The target was a bacterial cupin domain-containing protein.

Target sequence: MEQLVEVINLWADEEGVSHFRDIKIPLNAHPMGGALSEPLKTSGLWFRQTEENQDLGWHPAPRRQLVVTLSGGVAELTASDGEARLIHPGDIVLVEDTFGQGHKSKAFDGLPRNSIFIALED

Starting minibinder sequence: HLSSREIARELEQYLDRLMRLVAEAGLSSGMVELFEMLEETVQPFIDRGGPTRREFRGVRNFIRFLQKEVADNPAIRDTLQIILDLDKAMAQ

Structure prediction before any mutation:
């Protein structure tokens, strides 16, 4: 399958240590053109703008969600296994570390970001 | 046990109390932002007339995390505990 969307997944293992992995959402060719994934069930969606110089200490995710960065600065997310990732506009993060030590999040370049947060249903 | 609507009313009352206490507590901007994330997560439960049991259990870890972060502020800690204890009042 050549059509896909790349998603950064921040997840917690059974010991509560968070990790990054890369997942690919397959897209199925549509008879009328283009492609789309299987649907995802959602329970809410927010448009969010962070403030300048956001810097959040260790915290778990409050819910399972997709975070789609639309514009603005670069975020740095740090998992409790020590790995850090830079999140640029256009990146999608599936945040699933709802227990354990969680992650840190900060404005890597000090700039605010515009994002969509999408709560996922189980 | 409380009905879903009664849970929503209790959540609204204690969430309002919580956010007022947070505003007055002199917490760092990062901590205030974390409490705002709790508000964002819980407000839809209030607006829909109460959470499902699964939804409420999903936020419990985050509430317990916040309790640990504010252990030296008993008013905030105790208000968070009241919110946590609503799980026990929920009907099946």
């Amino acid at each position: 399958m050549e059509q896909l969307v790349e998603v950064i997944n921040l997840w917690a293992d059974e010991e509560g240590v968070s990790h990054f992995r890369d997942i690919k959402i397959p897209l199925n060719a549509h008879p009328m053109g283009g492609a789309l994934s299987e649907p995802l069930k959602t329970s809410g969606l927010w448009f969010r703008q962070t403030e300048e110089n956001q810097d959040l200490g260790w915290h778990p995710a409050p819910r399972r969600q997709l975070v789609v960065t639309l514009s603005g600065g670069v975020a740095e997310l740090t998992a409790s296994d020590g790995e850090a990732r830079l999140i640029h506009p256009g990146d999608i993060v599936l945040v699933e570390d709802t227990f354990g030590q969680g992650h840190k999040s900060k404005a890597f370049d000090g700039l605010p970001r515009n994002s969509i947060f999408i709560a996922l249903e189980d | 046990h409380l009905s879903s609507r009664e849970i929503a009313r209790e959540l609204e009352q204690y969430l309002d109390r919580l956010m007022r206490l947070v505003a007055e507590a002199g917490l760092s901007s990062g901590m205030v932002e974390l409490f705002e994330m709790l508000e964002e997560t819980v407000q839809p439960f209030i607006d829909r007339g109460g959470p499902t049991r699964r939804e409420f259990r999903g936020v419990r870890n985050f509430i317990r995390f916040l309790q640990k972060e504010v252990a030296d502020n008993p008013a905030i800690r105790d208000t968070l505990q009241i919110i946590l204890d609503l799980d026990k009042a929920m009907a099946q």

All structures and outcomes described here were predicted by computation, and none was measured in an experiment.

## Variant 1: p.Arg48Lys

The starting design was the first template, the best design so far on which each variant was built. Its Arg48, in helix 2, had no steady target contact. With p.Arg48Lys, predicted binding was about the same, and the template was retained. Lysine kept the positive charge and likewise found no lasting partner.

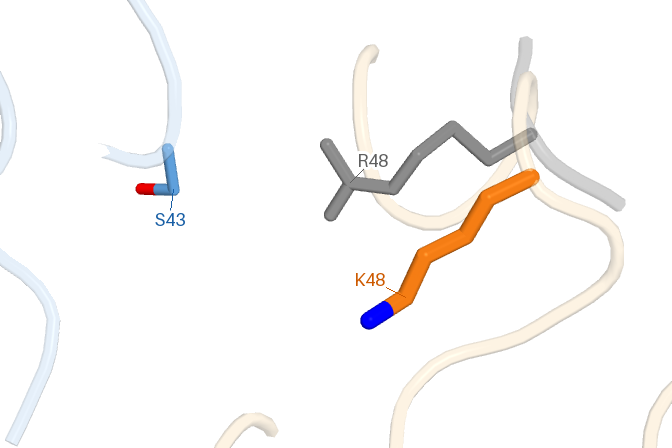
The p.Arg48Lys site near target Ser43, with the old side chain in gray, the new one in orange and the target in blue. These views use one predicted model apiece and draw its polar contacts as dashes; the discussion ignores those that don't recur across predictions.

## Variant 2: p.Met37Asp

Met37, in binder helix 2, only grazed target Arg48, Leu56, Pro62 and Arg63. The p.Met37Asp variant scored level with the template and was set aside. Aspartate formed a salt bridge with target Arg48 and lay against Pro62, but the cost of stripping water from its charge may have cancelled the gain.

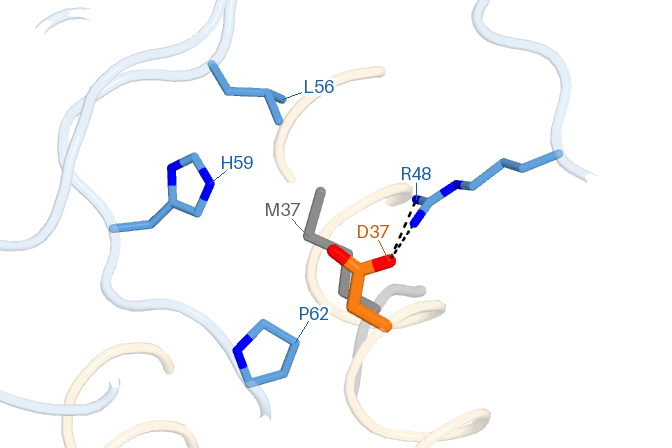
The p.Met37Asp site with target Arg48, Leu56, His59 and Pro62.

## Variant 3: p.Glu40Arg/p.Phe62Leu

This pair replaced binder Glu40 (helix 2), salt-bridged to target Arg48, and Phe62 (helix 3), which rested on target Pro60 and Pro62. Predicted binding was far weaker, and no reliable bound arrangement emerged. Repulsion between arginines and the loss of aromatic packing on the prolines were both plausible causes, but could not be separated.

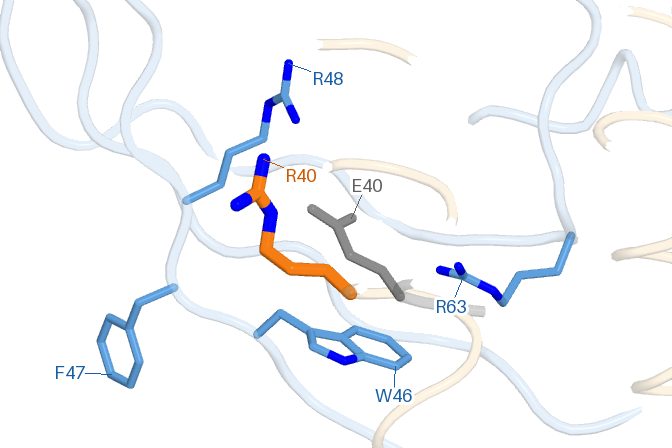
The p.Glu40Arg site with target Trp46, Phe47, Arg48 and Arg63.

## Variant 4: p.Arg48Leu

Binder Arg48, still without a steady partner, became leucine. The variant underperformed in silico. Leucine made no stable contact either; elsewhere, binder Met37 and Thr41 settled against target Pro62, and Thr41 lost its hydrogen bond to target Arg63. Since lysine had been tolerated, a charged or polar residue here may have indirectly helped to position helix 2.

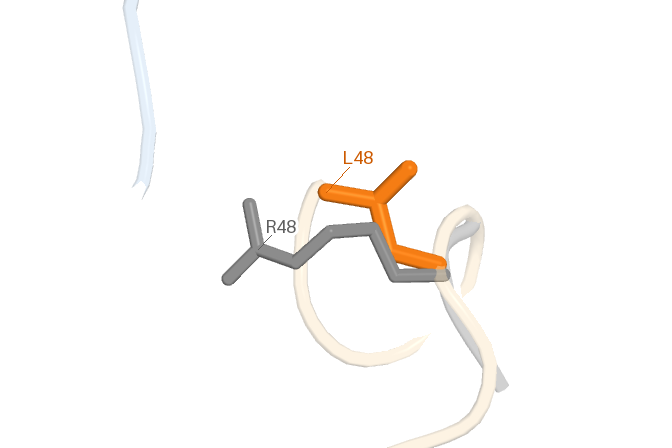
The p.Arg48Leu site, with the old binder laid onto the new pose and no target residue close enough to draw.

## Variant 5: p.Glu10Gln/p.Pro44Leu

Binder Glu10, in helix 1, had no regular target contact, whereas Pro44, in helix 2, lay against target Trp46. The double substitution was predicted to bind better and became the template. Leu44 still met Trp46, Gln10 remained unengaged, and binder Arg54 gained a salt bridge to target Asp122. Proline interrupts helical hydrogen bonding, so leucine probably offered a sounder helix along with a hydrophobic surface, although its effect was not isolated.

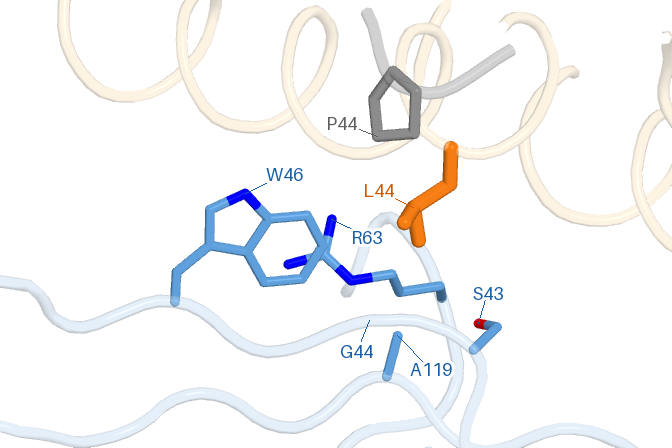
The p.Pro44Leu site with target Ser43, Gly44, Trp46, Arg63 and Ala119.

## Variant 6: p.Val59Ile/p.Phe65Asn

Both substitutions fell in binder helix 3, where Val59 brushed target Pro62 and Phe65 covered target Trp58, His59 and Pro60. The variant scored far below the template and could not be placed on the target with confidence. Putting a small polar amide against those rings seemed a likelier cause than the conservative change at 59.

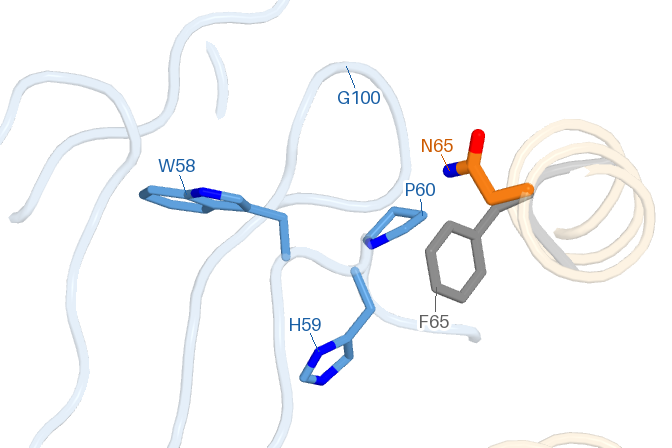
The p.Phe65Asn variant laid onto the earlier design's pose, with target Trp58, His59, Pro60 and Gly100.

## Variant 7: p.Phe65His

Here binder Phe65, lying across target Trp58, His59 and Pro60, was replaced alone. The modelled interaction hardly changed, and phenylalanine stayed. Histidine packed against His59 and Pro60 and hydrogen-bonded to the Trp58 backbone, while binder Leu34 lost its packing on target Leu56. Polarity was apparently acceptable when the side chain could still cover Pro60.

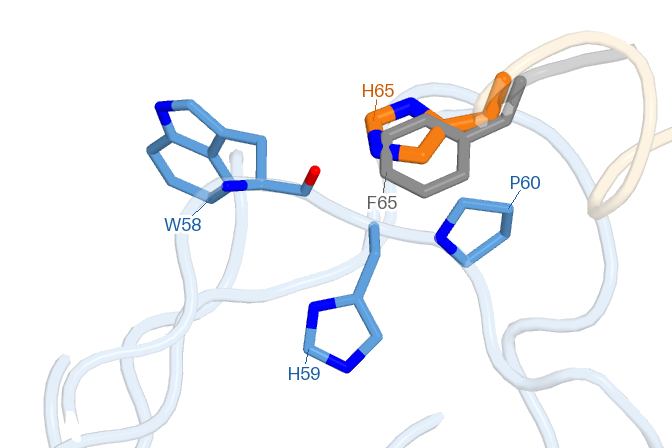
The p.Phe65His site with target Trp58, His59 and Pro60.

## Variant 8: p.Val59Leu/p.Phe65Val

Binder Val59, at the edge of target Pro62, became leucine, and Phe65, on target Trp58, His59 and Pro60, became valine. This variant outperformed the template in silico and replaced it.

Val65 kept only the Pro60 contact, and Leu59 still just grazed Pro62. Elsewhere, binder Thr41 met target Pro62, binder Phe62 met target His59, and binder Thr52 hydrogen-bonded to target Asp122. A smaller nonpolar residue at 65 may have let the binder seat more closely, though Leu59 could also have contributed.

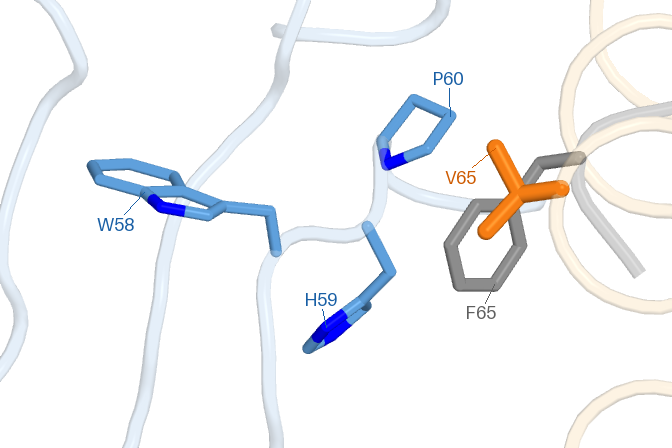
The p.Phe65Val site with target Trp58, His59 and Pro60.

## Variant 9: p.Glu33Met/p.Gly58Phe

Binder Glu33 (helix 2) lay against target Gln54 and Leu56, hydrogen-bonding to the former, while Gly58 (helix 3) skimmed target Ala61, Pro62 and Thr98. Replacing both left predicted binding much the same, so neither substitution was kept. Met33 preserved the packing without the hydrogen bond, and Phe58 reached target Arg64, Thr98 and Asp122. Binder Thr52 lost its bond to Asp122, so gains and losses may have balanced.

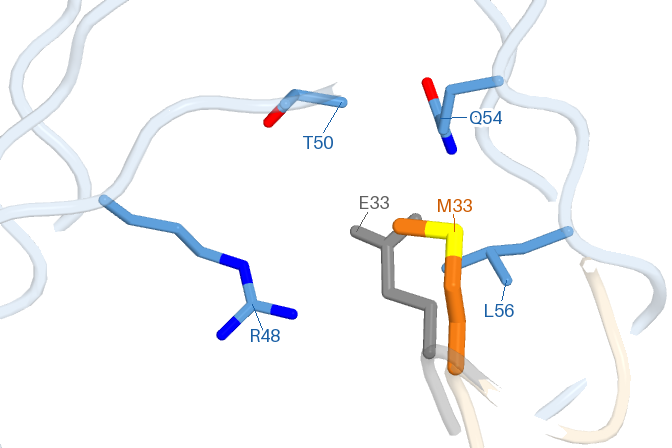
The p.Glu33Met site with target Arg48, Thr50, Gln54 and Leu56.

## Variant 10: p.Glu33Ala/p.Glu40Asp

Two binder side chains were shortened: Glu33, the partner of target Gln54 and Leu56, and Glu40, which by now lay on target Trp46 and formed salt bridges with Arg48 and Arg63. The modelled interaction got much weaker. Ala33 retained only a glancing contact with Leu56, and Asp40 kept Trp46 and Arg48 but lost Arg63. Reduced reach at either or both positions was the likely explanation.

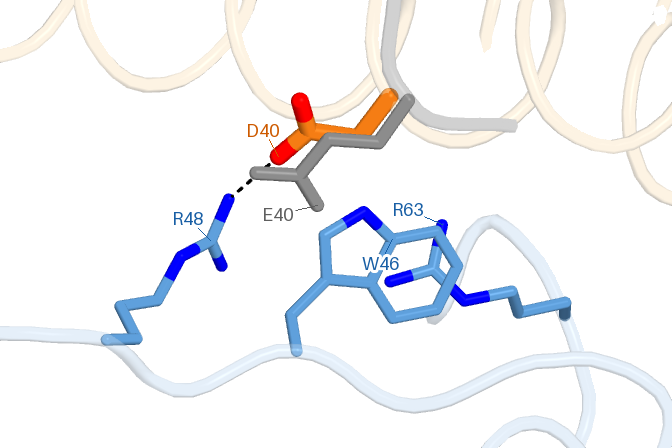
The p.Glu40Asp site with target Trp46, Arg48 and Arg63.

## Variant 11: p.His1Ser

His1, in the loop at the binder's amino terminus, had no lasting target contact. The serine variant scored alongside the template and was not adopted. Ser1 was equally unengaged, as suited a position away from the interface.

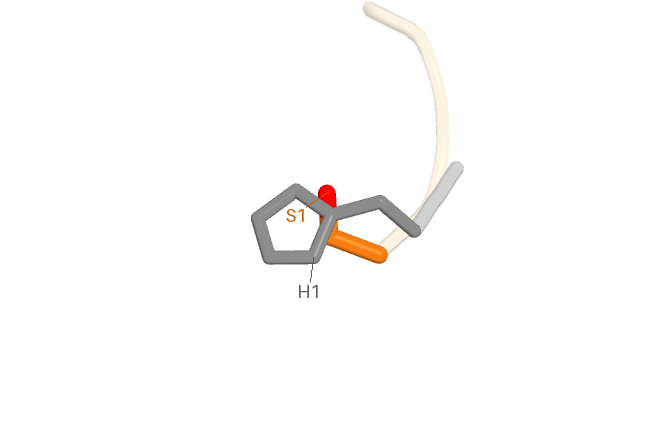
The p.His1Ser site, with no target residue near enough to draw.

## Variant 12: p.Leu34Thr

Leu34, in binder helix 2, rested against target His59. With threonine there, the design was predicted to bind far worse. Thr34 merely brushed target Leu56, and a new salt bridge from binder Glu33 to target Arg48 did not compensate. This lone substitution suggested that leucine's nonpolar reach mattered; threonine is shorter, more polar and less suited to helices.

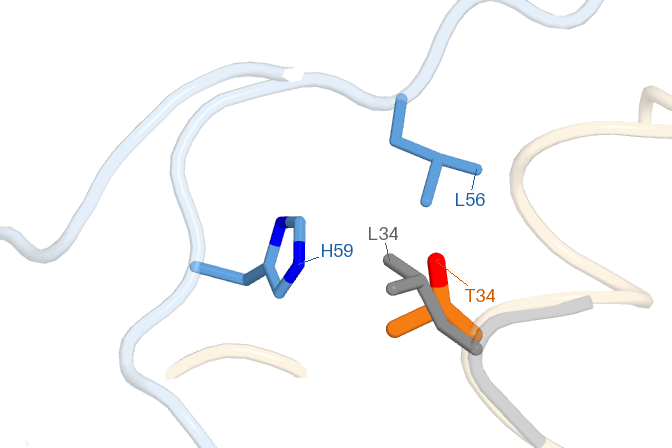
The p.Leu34Thr site with target Leu56 and His59.

## Variant 13: p.Gly58Ala

This substitution added a methyl group to binder Gly58, which had only faint contact with target Ala61, Pro62 and Thr98. Predicted binding was stronger, and the variant became the template. Ala58 packed against Thr98, although binder Thr41 lost its packing on target Pro62. The methyl probably filled a small gap and steadied helix 3, since alanine favors helices much more than glycine does.

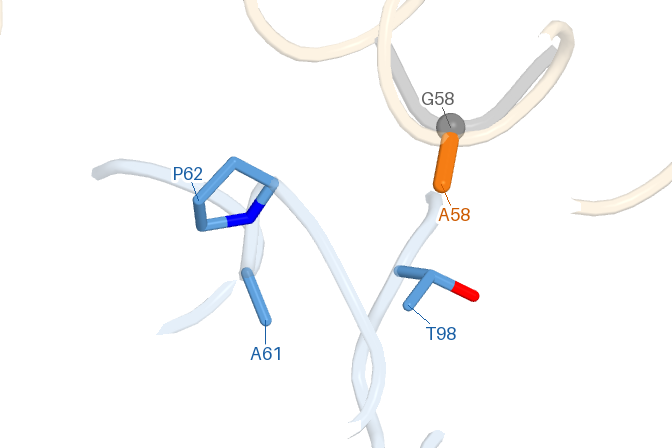
The p.Gly58Ala site with target Ala61, Pro62 and Thr98.

## Variant 14: p.Leu34Phe/p.Ala58Glu

Larger residues replaced binder Leu34, now against target Leu56 and His59, and Ala58, against target Thr98. The variant underperformed by a wide margin in silico. Both new side chains kept those partners, while binder Thr52 lost its hydrogen bond to target Asp122. The contacts explained little; an awkward fit of the ring or partial burial of the new charge was possible.

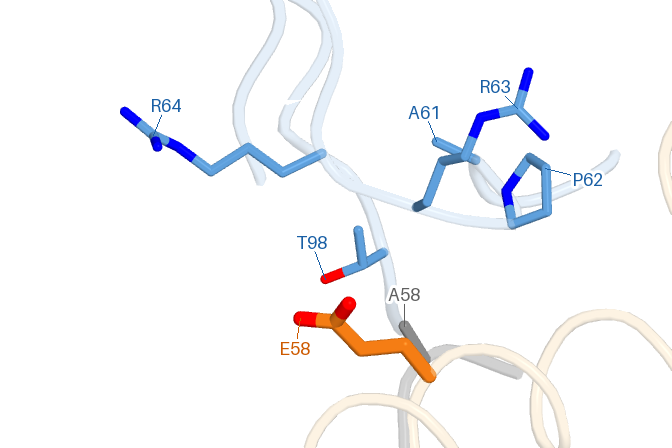
The p.Ala58Glu site with target Ala61, Pro62, Arg63, Arg64 and Thr98.

## Variant 15: p.Glu36Asp/p.Glu40Ile

In binder helix 2, Glu36 had no steady partner, while Glu40 engaged target Trp46, Arg48 and Arg63. Changing both gave a variant that scored below the template. Ile40 stayed on Trp46 without the salt bridges, Asp36 grazed target Arg48, and binder Glu33 paired with that arginine. A branched, wholly nonpolar residue may have been a poor neighbor for the arginines, though Asp36 could have shared responsibility.

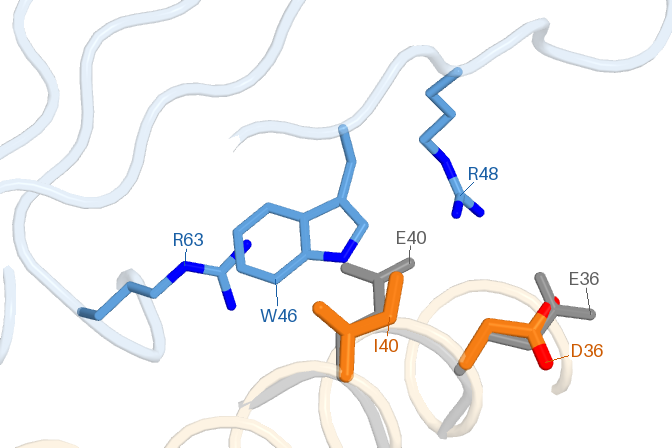
The p.Glu36Asp/p.Glu40Ile sites with target Trp46, Arg48 and Arg63.

## Variant 16: p.Leu34Tyr/p.Thr52Glu

This pair altered binder Leu34, on target Leu56 and His59, and the loop residue Thr52, hydrogen-bonded to target Asp122. Predicted binding was much weaker. Tyr34 kept the packing and added a hydrogen bond to the backbone of target Gly57, whereas Glu52 found no stable partner. Bulk at 34, or an acid replacing the partner of Asp122, might have been responsible.

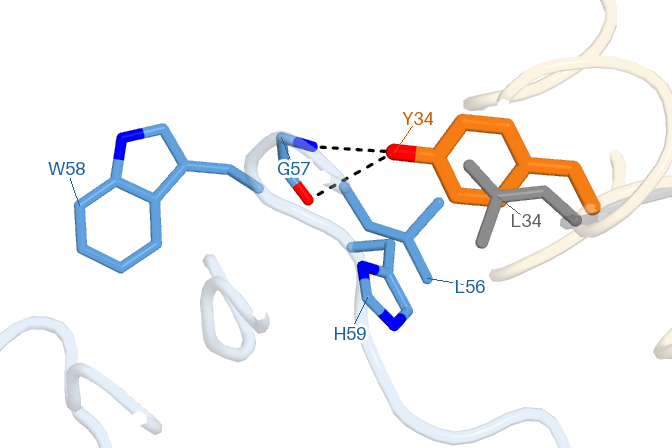
The p.Leu34Tyr site with target Leu56, Gly57, Trp58 and His59.

## Variant 17: p.Glu40Gln/p.Leu59Ile

Binder Glu40, the partner of target Trp46, Arg48 and Arg63, lost its charge, while Leu59, lightly touching target Pro62, became isoleucine. The variant was predicted to bind about as well as the template, which stayed in place. Gln40 kept only Trp46, Ile59 packed against Pro62, and binder Glu33 took up a salt bridge to target Arg48. The bridges from position 40 thus seemed dispensable when the residue remained long and polar, although Ile59 may have masked a loss.

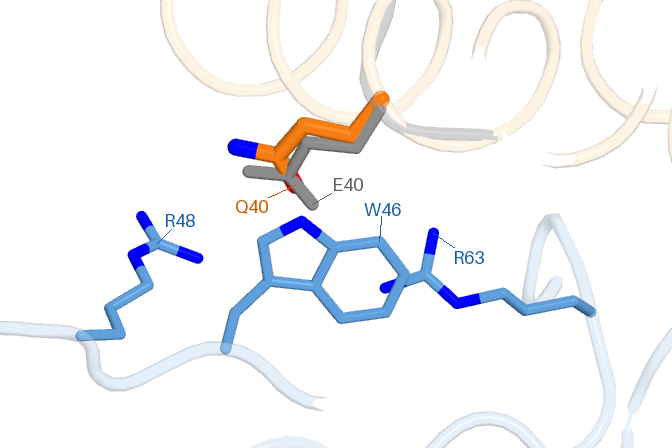
The p.Glu40Gln site with target Trp46, Arg48 and Arg63.

## Variant 18: p.Gly30Tyr/p.Val65Phe

Aromatic residues replaced binder Gly30 (helix 2), which skimmed target Asp55 and Leu56, and Val65, which sat on target Pro60. The modelled interaction was essentially unchanged, and the pair was not carried forward. Tyr30 lay along target Leu56, Gly57 and Trp58, hydrogen-bonding to the Trp58 backbone, and Phe65 covered target His59 and Pro60. Lost hydrogen bonds from binder Glu33 and Thr52 to target Gln54 and Asp122 may have offset the added packing.

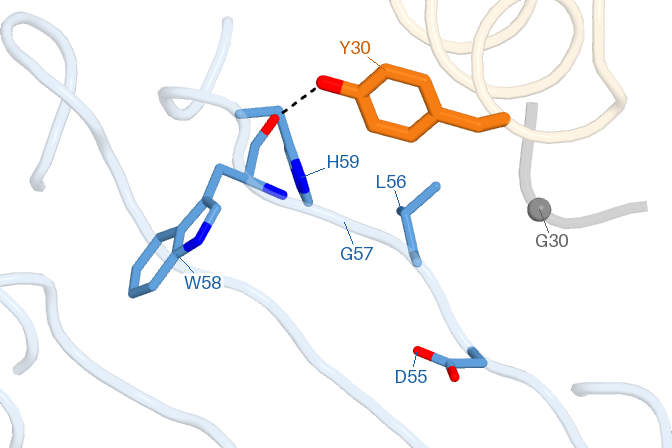
The p.Gly30Tyr site with target Asp55, Leu56, Gly57, Trp58 and His59.

## Variant 19: p.Ser29Lys

Ser29, in binder helix 2, was just within reach of target Glu51. The lysine variant performed on a par with the template in silico and was not kept. Lys29 formed a salt bridge with Glu51, but such a pair at the rim probably gained little in competition with water.

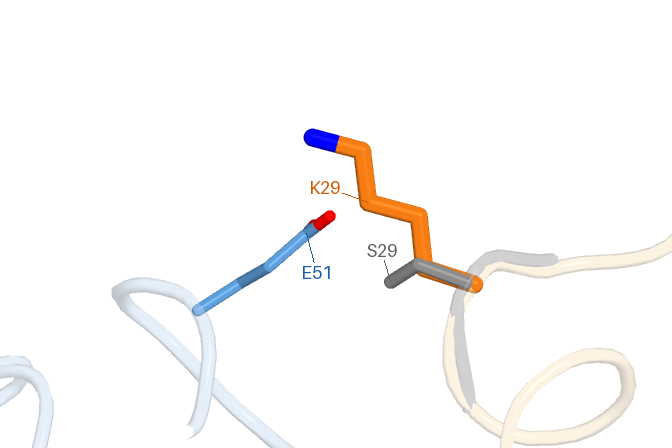
The p.Ser29Lys site with target Glu51.

## The final design and what the predictions favor

The best design was variant 13, carrying p.Glu10Gln/p.Pro44Leu/p.Gly58Ala/p.Val59Leu/p.Phe65Val. It was predicted to bind far better than the starting design, with a confidently modelled interface.

Final sequence: HLSSREIARQLEQYLDRLMRLVAEAGLSSGMVELFEMLEETVQLFIDRGGPTRREFRALRNFIRVLQKEVADNPAIRDTLQIILDLDKAMAQ

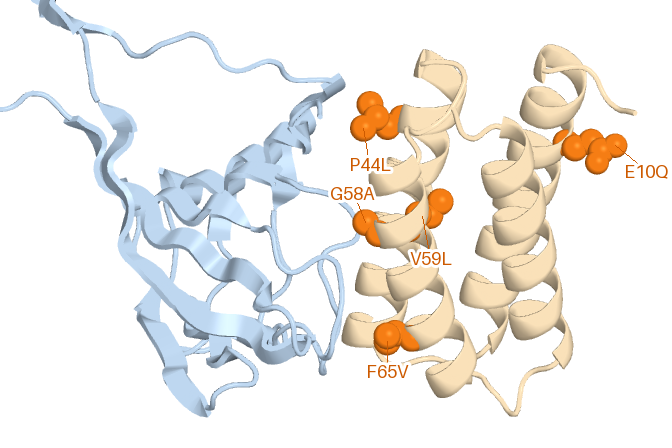
The final complex, with the target in pale blue, the binder in pale orange and side chains that differ from the start as orange spheres.

On binder helix 2, the predictions favored leucine at 34 against target Leu56 and His59, and leucine over proline at 44 against target Trp46, though the latter was tested only in a pair. They also pointed to a long side chain at 33 for target Gln54 and Leu56, and a long polar one at 40 beside target Arg48 and Arg63.

On helix 3, they favored alanine at 58 against target Thr98, and valine at 65 on target Pro60 together with leucine at 59. The best design also had Phe62 on target His59 and Pro62, with hydrogen bonds from binder Thr41, Thr52 and Asn61 to target Arg63, Asp122 and the Thr98 backbone, respectively.

The clearest binder residues to avoid were threonine at 34 and leucine at 48. Paired substitutions cast less certain suspicion on aromatics at 34, alanine at 33, arginine, aspartate or isoleucine at 40, glutamate at 52 or 58, leucine at 62 and asparagine at 65. Overall, predicted binding benefited more from modest, well-fitting nonpolar side chains than from added bulk or charged residues that made extra salt bridges.